# Design review of a minibinder against a DUF2750 domain-containing protein

The target is a DUF2750 domain-containing protein from Bacteroidota.

Target sequence: MSNKKVENILNLKASDRYAYLVRKVADFEQLFLISDKNGNYVTCGTEETKCIPVWPELDFAREFLNSDWRDFNVVMIELNIFLDWLDRLEMEGYFIGGFPNREFNAIVVKPNEMKSHLIFECSQYE

Starting binder sequence: GVVAPDGSYEAEIRLYLSGASSTLTDAELRRAKREAARQASDEVERAKAELRAAGRPEPRVYRFRVDVYRGNGLLEVLVVDILVL

Predicted complex (target, then binder):
């Protein structure tokens, strides 16, 4: 993916990045998260809003990490696995941070809401 | 840290920043989040080794409250969770 495309999409407002995320994840049936160097998933947030950040494509997640997060990795998760995980995340009180930009700004959604958005989007391809 | 009744691991991290201001800049906050995540990751590995050596079940969720200080002043409270799938 070209660096110009990456910059243009990252400069979209958070709602547009979320719509992009849902479309790409439904289309390619994969998405990307951040792990520590030992493969454990990392969240960020406040006591009220514990967020798991997710990205539609490897390059966007790598832009988030840049040189400042050298000890962290981007990992892929398949959509079917993520959909099952969303059920557990809902029960444990987590939120999803959809497609953060470099300033950590993102749409924050409940896992069951994101699951509904993804299932609906997938129905458009069938 | 301690293992809670639901099986999660809970711990606290204190971060101390240099300087005199009573507020965090955006850059300082990003650096604090990065350092918090790094320290949380290190503590997860230490805790896993301790629990494994004791023959205890390993948690799937590690929860960290991170208090960010400058001098004696608490400037921010962060939450970092590390999840093992």
């Amino acid at each position: 993916m070209s660096n110009k495309k990456v910059e243009n999409i990252l400069n979209l407002k958070a709602s547009d990045r979320y719509a992009y995320l849902v479309r790409k994840v439904a289309d390619f049936e994969q998405l990307f998260l951040i792990s520590d160097k030992n493969g454990n998933y990392v969240t960020c947030g406040t006591e009220e809003t514990k967020c798991i950040p997710v990205w539609p494509e490897l390059d966007f997640a790598r832009e988030f990490l840049n040189s400042d997060w050298r000890d962290f990795n981007v990992v892929m998760i398949e959509l079917n696995i993520f959909l099952d995980w969303l059920d557990r995340l809902e029960m444990e009180g987590y939120f999803i941070g959809g497609f953060p930009n470099r300033e950590f700004n993102a749409i924050v959604v409940k896992p069951n809401e994101m699951k509904s958005h993804l299932i609906f989007e997938c129905s458009q391809y069938e | 840290g301690v293992v809670a009744p639901d099986g999660s691991y809970e711990a606290e991290i204190r971060l101390y920043l240099s300087g005199a201001s009573s507020t965090l800049t955006d850059a300082e906050l990003r650096r604090a989040k990065r350092e918090a995540a790094r320290q949380a990751s290190d503590e997860v590995e230490r805790a896993k080794a301790e629990l494994r050596a004791a023959g205890r079940p390993e948690p799937r969720v590690y929860r960290f409250r991170v208090d960010v200080y400058r001098g004696n002043g608490l400037l921010e409270v962060l939450v970092v969770d590390i999840l093992v799938l």

Every structure and binding outcome described here is a computed prediction, and none is an experimental measurement.

1. Changing binder Ile82 to Arg is predicted to destabilize the complex strongly, so the starting design remains the baseline. Ile82 sits in strand 4 and rests against target Asn40 and Val42. The mutant cannot be placed reliably on the target, which leaves its new contacts unknown. A long, charged side chain is probably a poor substitute for a compact hydrophobic one beside the target's valine.

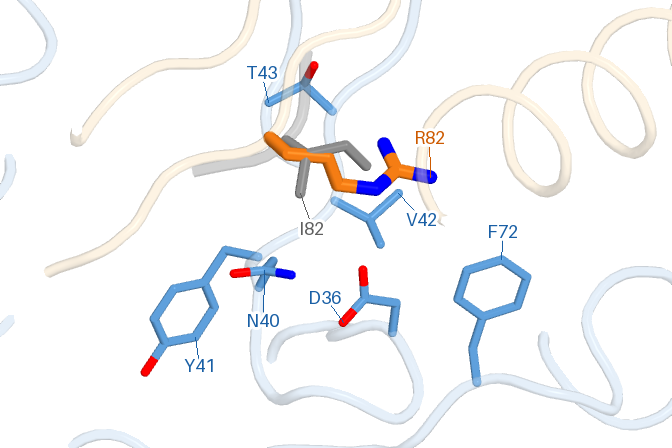
Binder Ile82 to Arg, with the old side chain in gray, the new one in orange, and target residues including Asn40, Val42 and Phe72 in blue. Here and below, any dashes link polar atoms that lie close in one sampled model; the text goes by what most predictions agree on, which may be fewer bonds.

2. With binder Leu78 changed to Gln, the prediction is a large destabilization, and the baseline stays. Leu78, also in strand 4, only grazes target Gly45, and the mutant has no dependable binding pose. So faint a contact does not explain so large a loss. One possibility is that the leucine's hydrophobic bulk helps hold the binder's own strand in position.

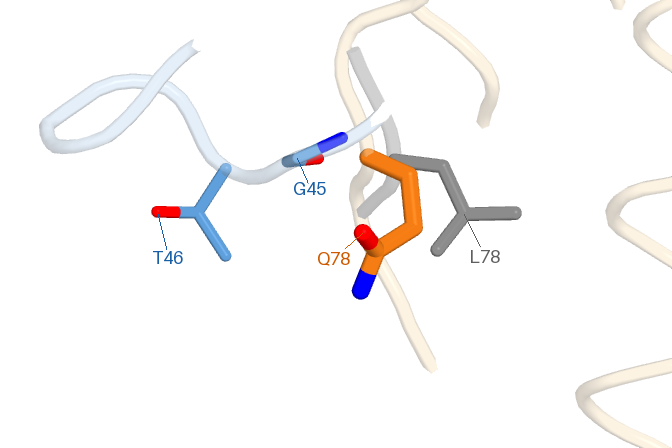
Binder Leu78 to Gln, overlaid on the baseline pose near target Gly45 and Thr46.

3. Binder Ser41 to His is predicted to make the complex much less stable and is set aside. From helix 1, the serine lies against target Asp36 and forms a hydrogen bond with it. With histidine, the binder's placement becomes uncertain. A small hydroxyl group suits a close approach to a carboxylate, and an imidazole ring may need more room than this site offers.

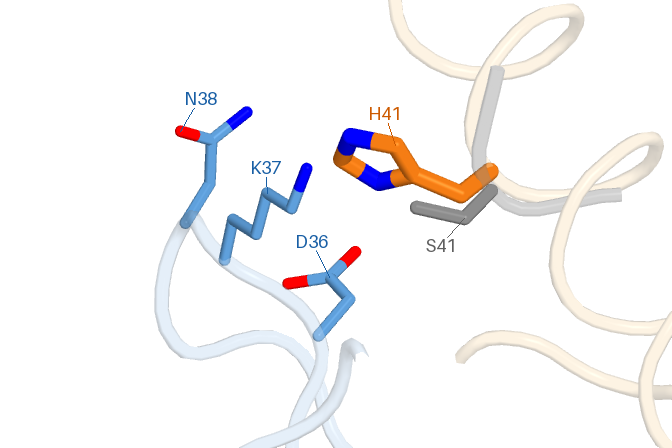
Binder Ser41 to His, with target Asp36, Lys37 and Asn38.

4. Changing binder Asp81 to Val greatly destabilizes the modelled complex, leaving the baseline as it is. In strand 4, Asp81 pairs its backbone with that of target Thr43 and packs against Thr43 and Tyr94. It also forms a salt bridge with target Lys50 and a hydrogen bond with Tyr94. The mutant yields no trustworthy pose. Valine suits a strand but can make neither of these polar side-chain interactions, which likely accounts for the loss.

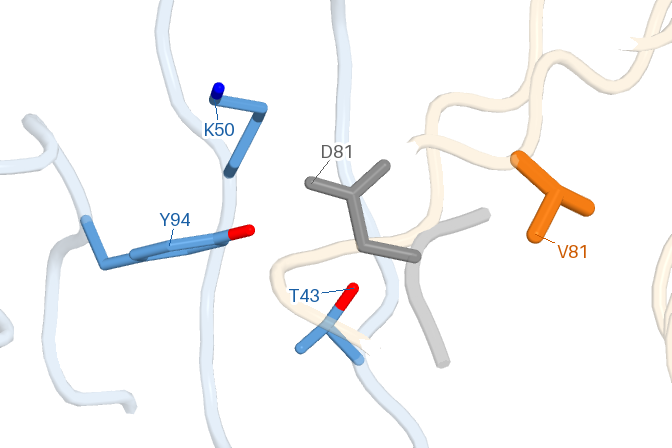
Binder Asp81 to Val, overlaid on the baseline pose with target Thr43, Lys50 and Tyr94.

5. The mutant carrying binder Val84 to Tyr is predicted to destabilize the complex and is not kept. Val84 lies in the loop after strand 4, touching target Asn40. The larger aromatic side chain may be hard to accommodate there, although the mutant's position is too uncertain to identify a clash.

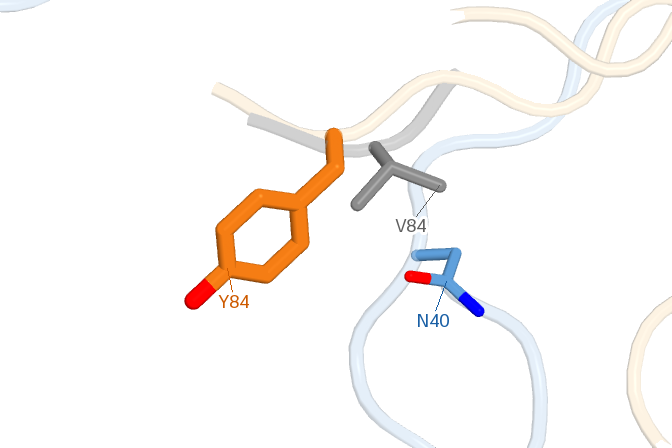
Binder Val84 to Tyr, beside target Asn40.

6. Binder Ser41 to Glu lowers the predicted stability of the complex, so serine stays. No reliable pose shows what replaces its hydrogen bond to target Asp36. Glutamate would bring a negative charge close to that aspartate, but histidine also does poorly here without being acidic. The simplest inference covering both is that this helix position needs a small side chain.

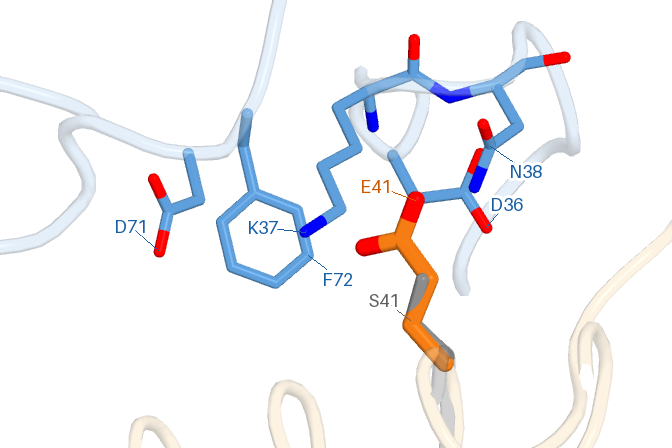
Binder Ser41 to Glu, overlaid on the baseline pose among target Asp36, Lys37, Asn38, Asp71 and Phe72.

7. Changing binder Lys33 to Phe is predicted to stabilize the complex strongly, and this mutant becomes the baseline. The lysine in helix 1 packs only against target Phe104. Phenylalanine keeps that contact and also reaches target Cys44, Gly45 and Trp69, while binder Arg30 gains a hydrogen bond to the backbone of target Phe64. The ring appears to fill a largely nonpolar, aromatic patch that a flexible, charged side chain covers poorly.

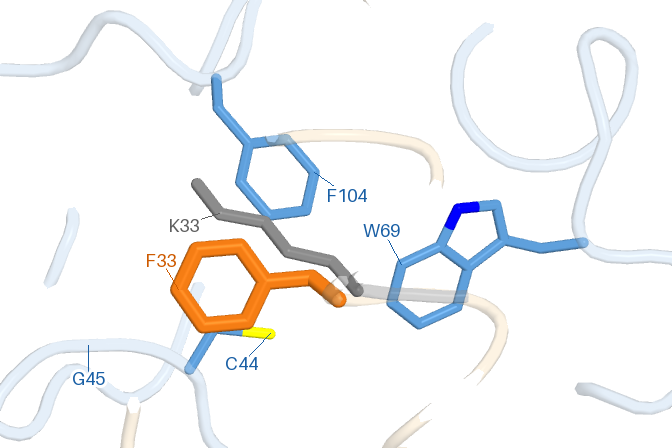
Binder Lys33 to Phe, with target Cys44, Gly45, Trp69 and Phe104.

8. Binder Arg34 to Ala stabilizes the predicted complex and is carried forward with Phe33. Both side chains lie against target Asp68 and Trp69, so the visible gains are elsewhere on helix 1. Binder Arg30 now packs against target Trp69 and hydrogen-bonds to it through its own backbone, and binder Arg31 meets target Asp68. Trimming position 34 to a methyl group plausibly lets the helix settle more closely against this target loop.

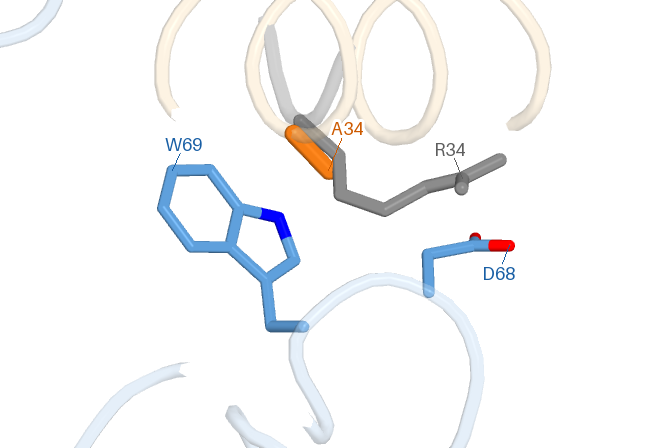
Binder Arg34 to Ala, with target Asp68 and Trp69.

9. With binder Asp26 changed to Ser, predicted stability is about the same, and the baseline keeps aspartate. This helix 1 residue makes only glancing contact with target Glu103 and Asn105, whereas serine packs against Glu103. Removing a negative charge near a glutamate might be expected to help, but the site seems too peripheral to matter much.

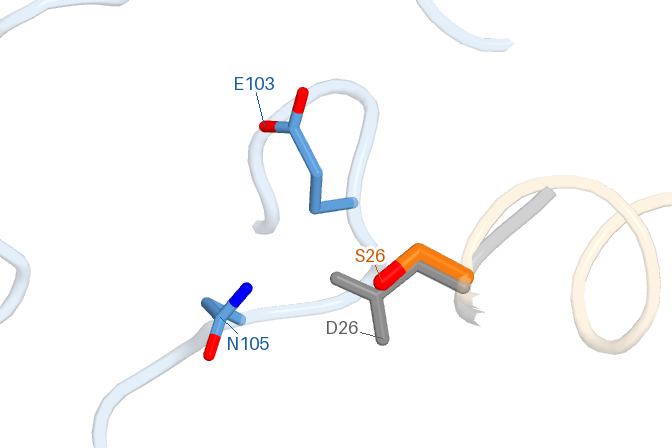
Binder Asp26 to Ser, near target Glu103 and Asn105.

10. Changing binder Leu78 to Asn is predicted to destabilize the complex, and leucine is retained. Direct contact remains marginal, with target Gly45 before and with Gly45 and Thr46 after. Farther away, binder Arg30 loses its hydrogen bonds with target Phe64 and Trp69 and its salt bridge with Asp68, while gaining contact with Phe104. Binder Arg38 also comes near the like charge of target Arg70. Since both amides tried at position 78 do poorly, leucine may support the fold that presents helix and strand together.

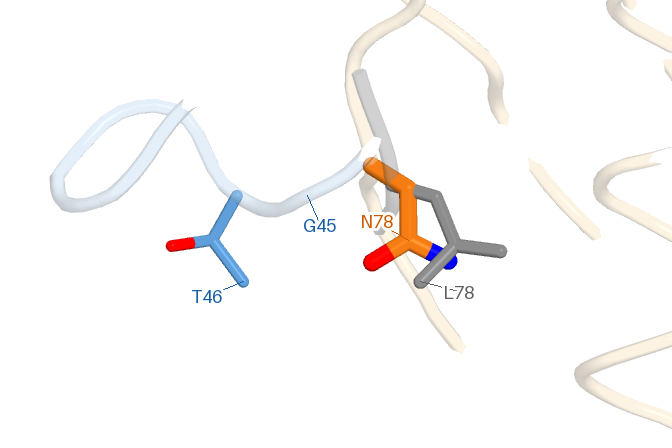
Binder Leu78 to Asn, near target Gly45 and Thr46.

11. Binder Glu45 to Phe gives a less stable complex in the prediction and is dropped. The glutamate in helix 1 lies against target Asn38 and hydrogen-bonds to it, whereas phenylalanine hardly reaches it. Binder Arg30 also loses its packing and backbone hydrogen bond with target Trp69 and picks up contact with Phe104. The polar link to Asn38 seems to be worth more than a ring with little to rest on.

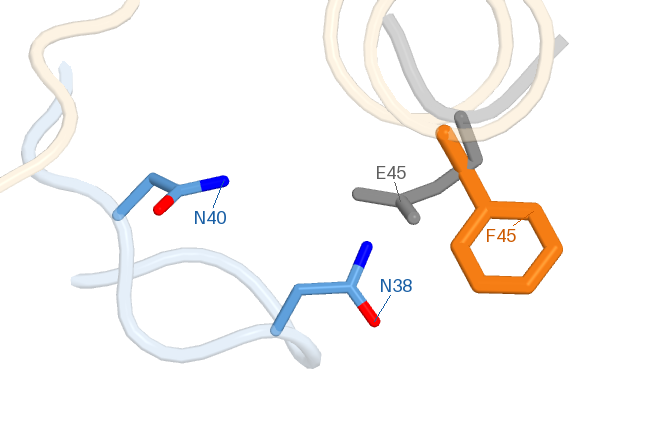
Binder Glu45 to Phe, with target Asn38 and Asn40.

12. Changing binder Asp42 to Gly leaves the computed stability essentially unaltered, so the baseline stands. Asp42, in helix 1, only brushes target Lys37, and glycine makes no consistent contact with the target. Although aspartate and lysine carry opposite charges, this loose pairing apparently contributes little.

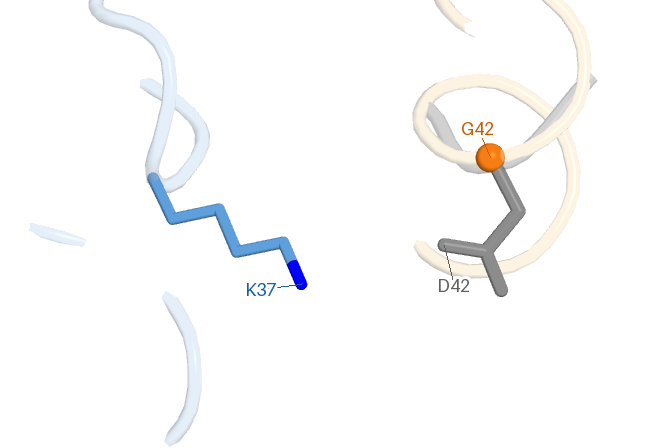
Binder Asp42 to Gly, near target Lys37.

13. The change of binder Val79 to Glu is predicted to destabilize the complex and is not adopted. Both residues pair their backbone with that of target Gly45 and lie against target Thr46 and Lys50, but glutamate loses the contact with target Glu47 and gains no salt bridge with Lys50. Valine's branched shape probably suits strand 4 better, and an added negative charge may be unwelcome near Glu47.

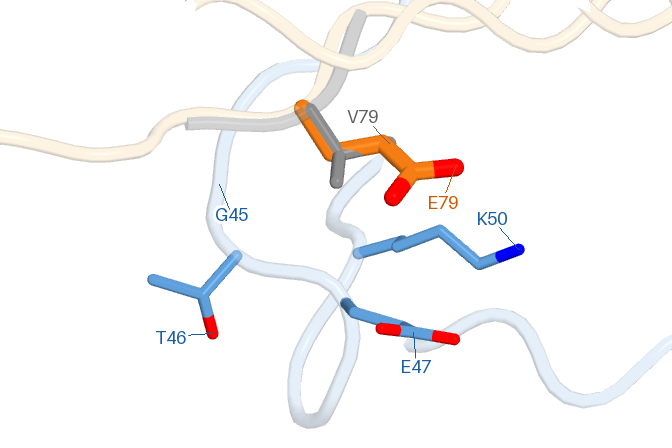
Binder Val79 to Glu, with target Gly45, Thr46, Glu47 and Lys50.

14. Binder Ala34 to Val destabilizes the modelled complex, so alanine remains. Valine still touches target Asp68 and Trp69, but the neighboring contacts that came with alanine disappear: binder Arg30 loses its packing and backbone hydrogen bond with Trp69, and binder Arg31 leaves Asp68. Arginine and valine both trail alanine despite their different chemistry, which suggests that small size is what counts here.

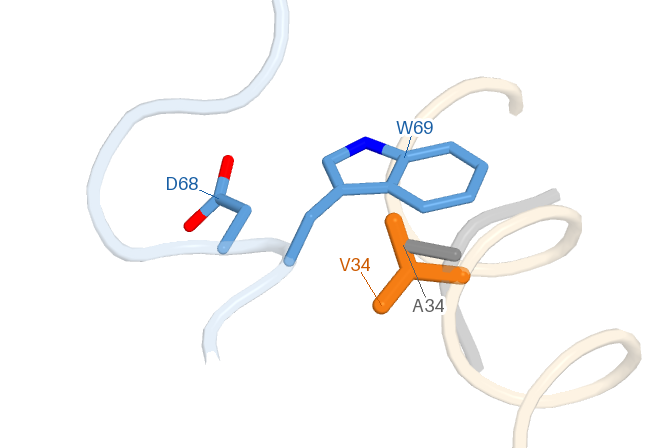
Binder Ala34 to Val, with target Asp68 and Trp69.

15. Changing binder Leu85 to Pro is predicted to stabilize the complex, and proline joins Phe33 and Ala34 in the baseline. At the binder's C-terminus, leucine rests against target Tyr41, and proline meets both Tyr41 and target Gly39. Proline rings often pack well against aromatic side chains, and this one may also restrain the chain end just beyond strand 4.

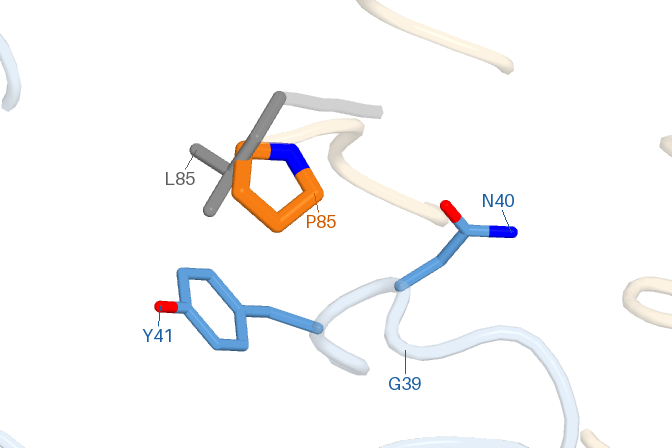
Binder Leu85 to Pro, with target Gly39, Asn40 and Tyr41.

16. Binder Val61 to Lys is predicted neither to stabilize nor to destabilize the complex appreciably, and it is not taken forward. In strand 3, valine lightly touches target Tyr94. Lysine forms a salt bridge with target Glu92, but the one between binder Asp81 and target Lys50 is lost. The gain and the loss may roughly cancel.

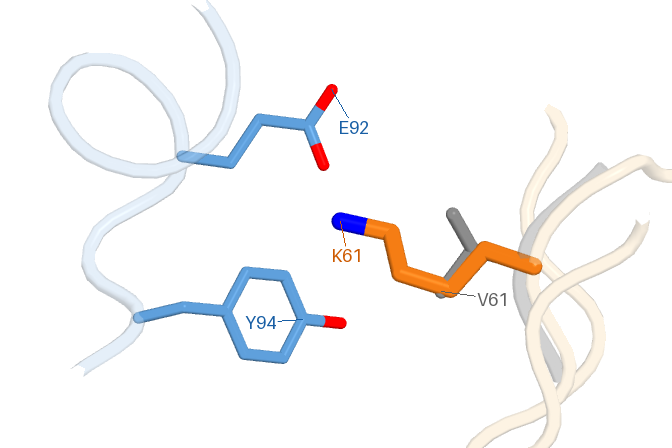
Binder Val61 to Lys, with target Glu92 and Tyr94.

17. Changing binder Arg30 to Ile has little effect on predicted stability, and the baseline keeps arginine. From helix 1, Arg30 hydrogen-bonds to the backbones of target Phe64 and Asn66, packs against Phe64 and Trp69, and forms a salt bridge with Asp68. Isoleucine exchanges these for packing against target Glu103 and Phe104. Both keep the hydrogen bond from the binder's backbone to target Trp69, and the new packing appears to make up for the lost contacts.

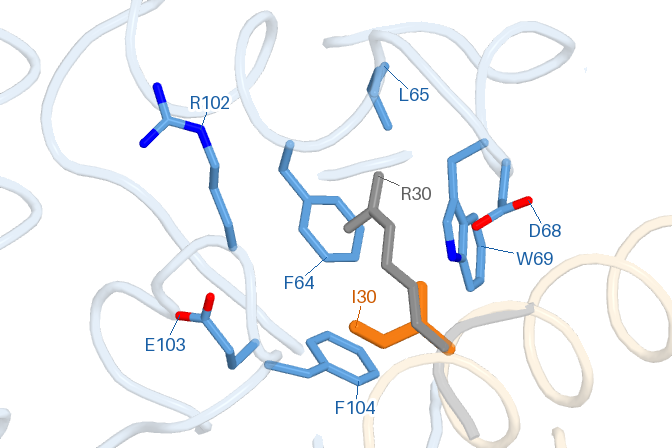
Binder Arg30 to Ile, among target residues including Phe64, Asp68, Trp69, Glu103 and Phe104.

The best design overall combines binder Lys33 to Phe, Arg34 to Ala and Leu85 to Pro. It is predicted to form a far more stable complex than the starting design, and its interface is modelled with confidence.

Final binder sequence: GVVAPDGSYEAEIRLYLSGASSTLTDAELRRAFAEAARQASDEVERAKAELRAAGRPEPRVYRFRVDVYRGNGLLEVLVVDILVP

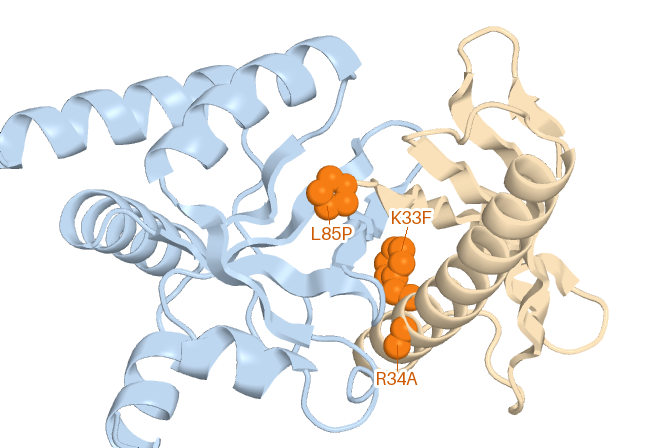
The whole final complex, with the target in pale blue, the binder in pale orange, and side chains that differ from the start as orange spheres.

The predictions favor a binder that holds this target with both a helix and a strand. On helix 1, they favor an aromatic ring at position 33 against target Cys44, Gly45, Trp69 and Phe104, with a small alanine beside it at 34. Farther along, serine at binder position 41 and glutamate at 45 supply hydrogen bonds to target Asp36 and Asn38. Binder position 30 accepts either arginine or isoleucine, and positions 26, 42 and 61 each tolerate the one change tried.

Binder strand 4 pairs its backbone with target Gly45, Thr43 and Tyr41 through Val79, Asp81 and Leu83. Here the predictions favor hydrophobic side chains at binder positions 78, 79 and 82, an aspartate at 81 facing target Lys50 and Tyr94, and a proline just past the strand at 85. In the binder, they argue against larger side chains at 34, 41 and 84, polar or charged replacements at 78, 79 and 82, and nonpolar replacements for the acids at 45 and 81.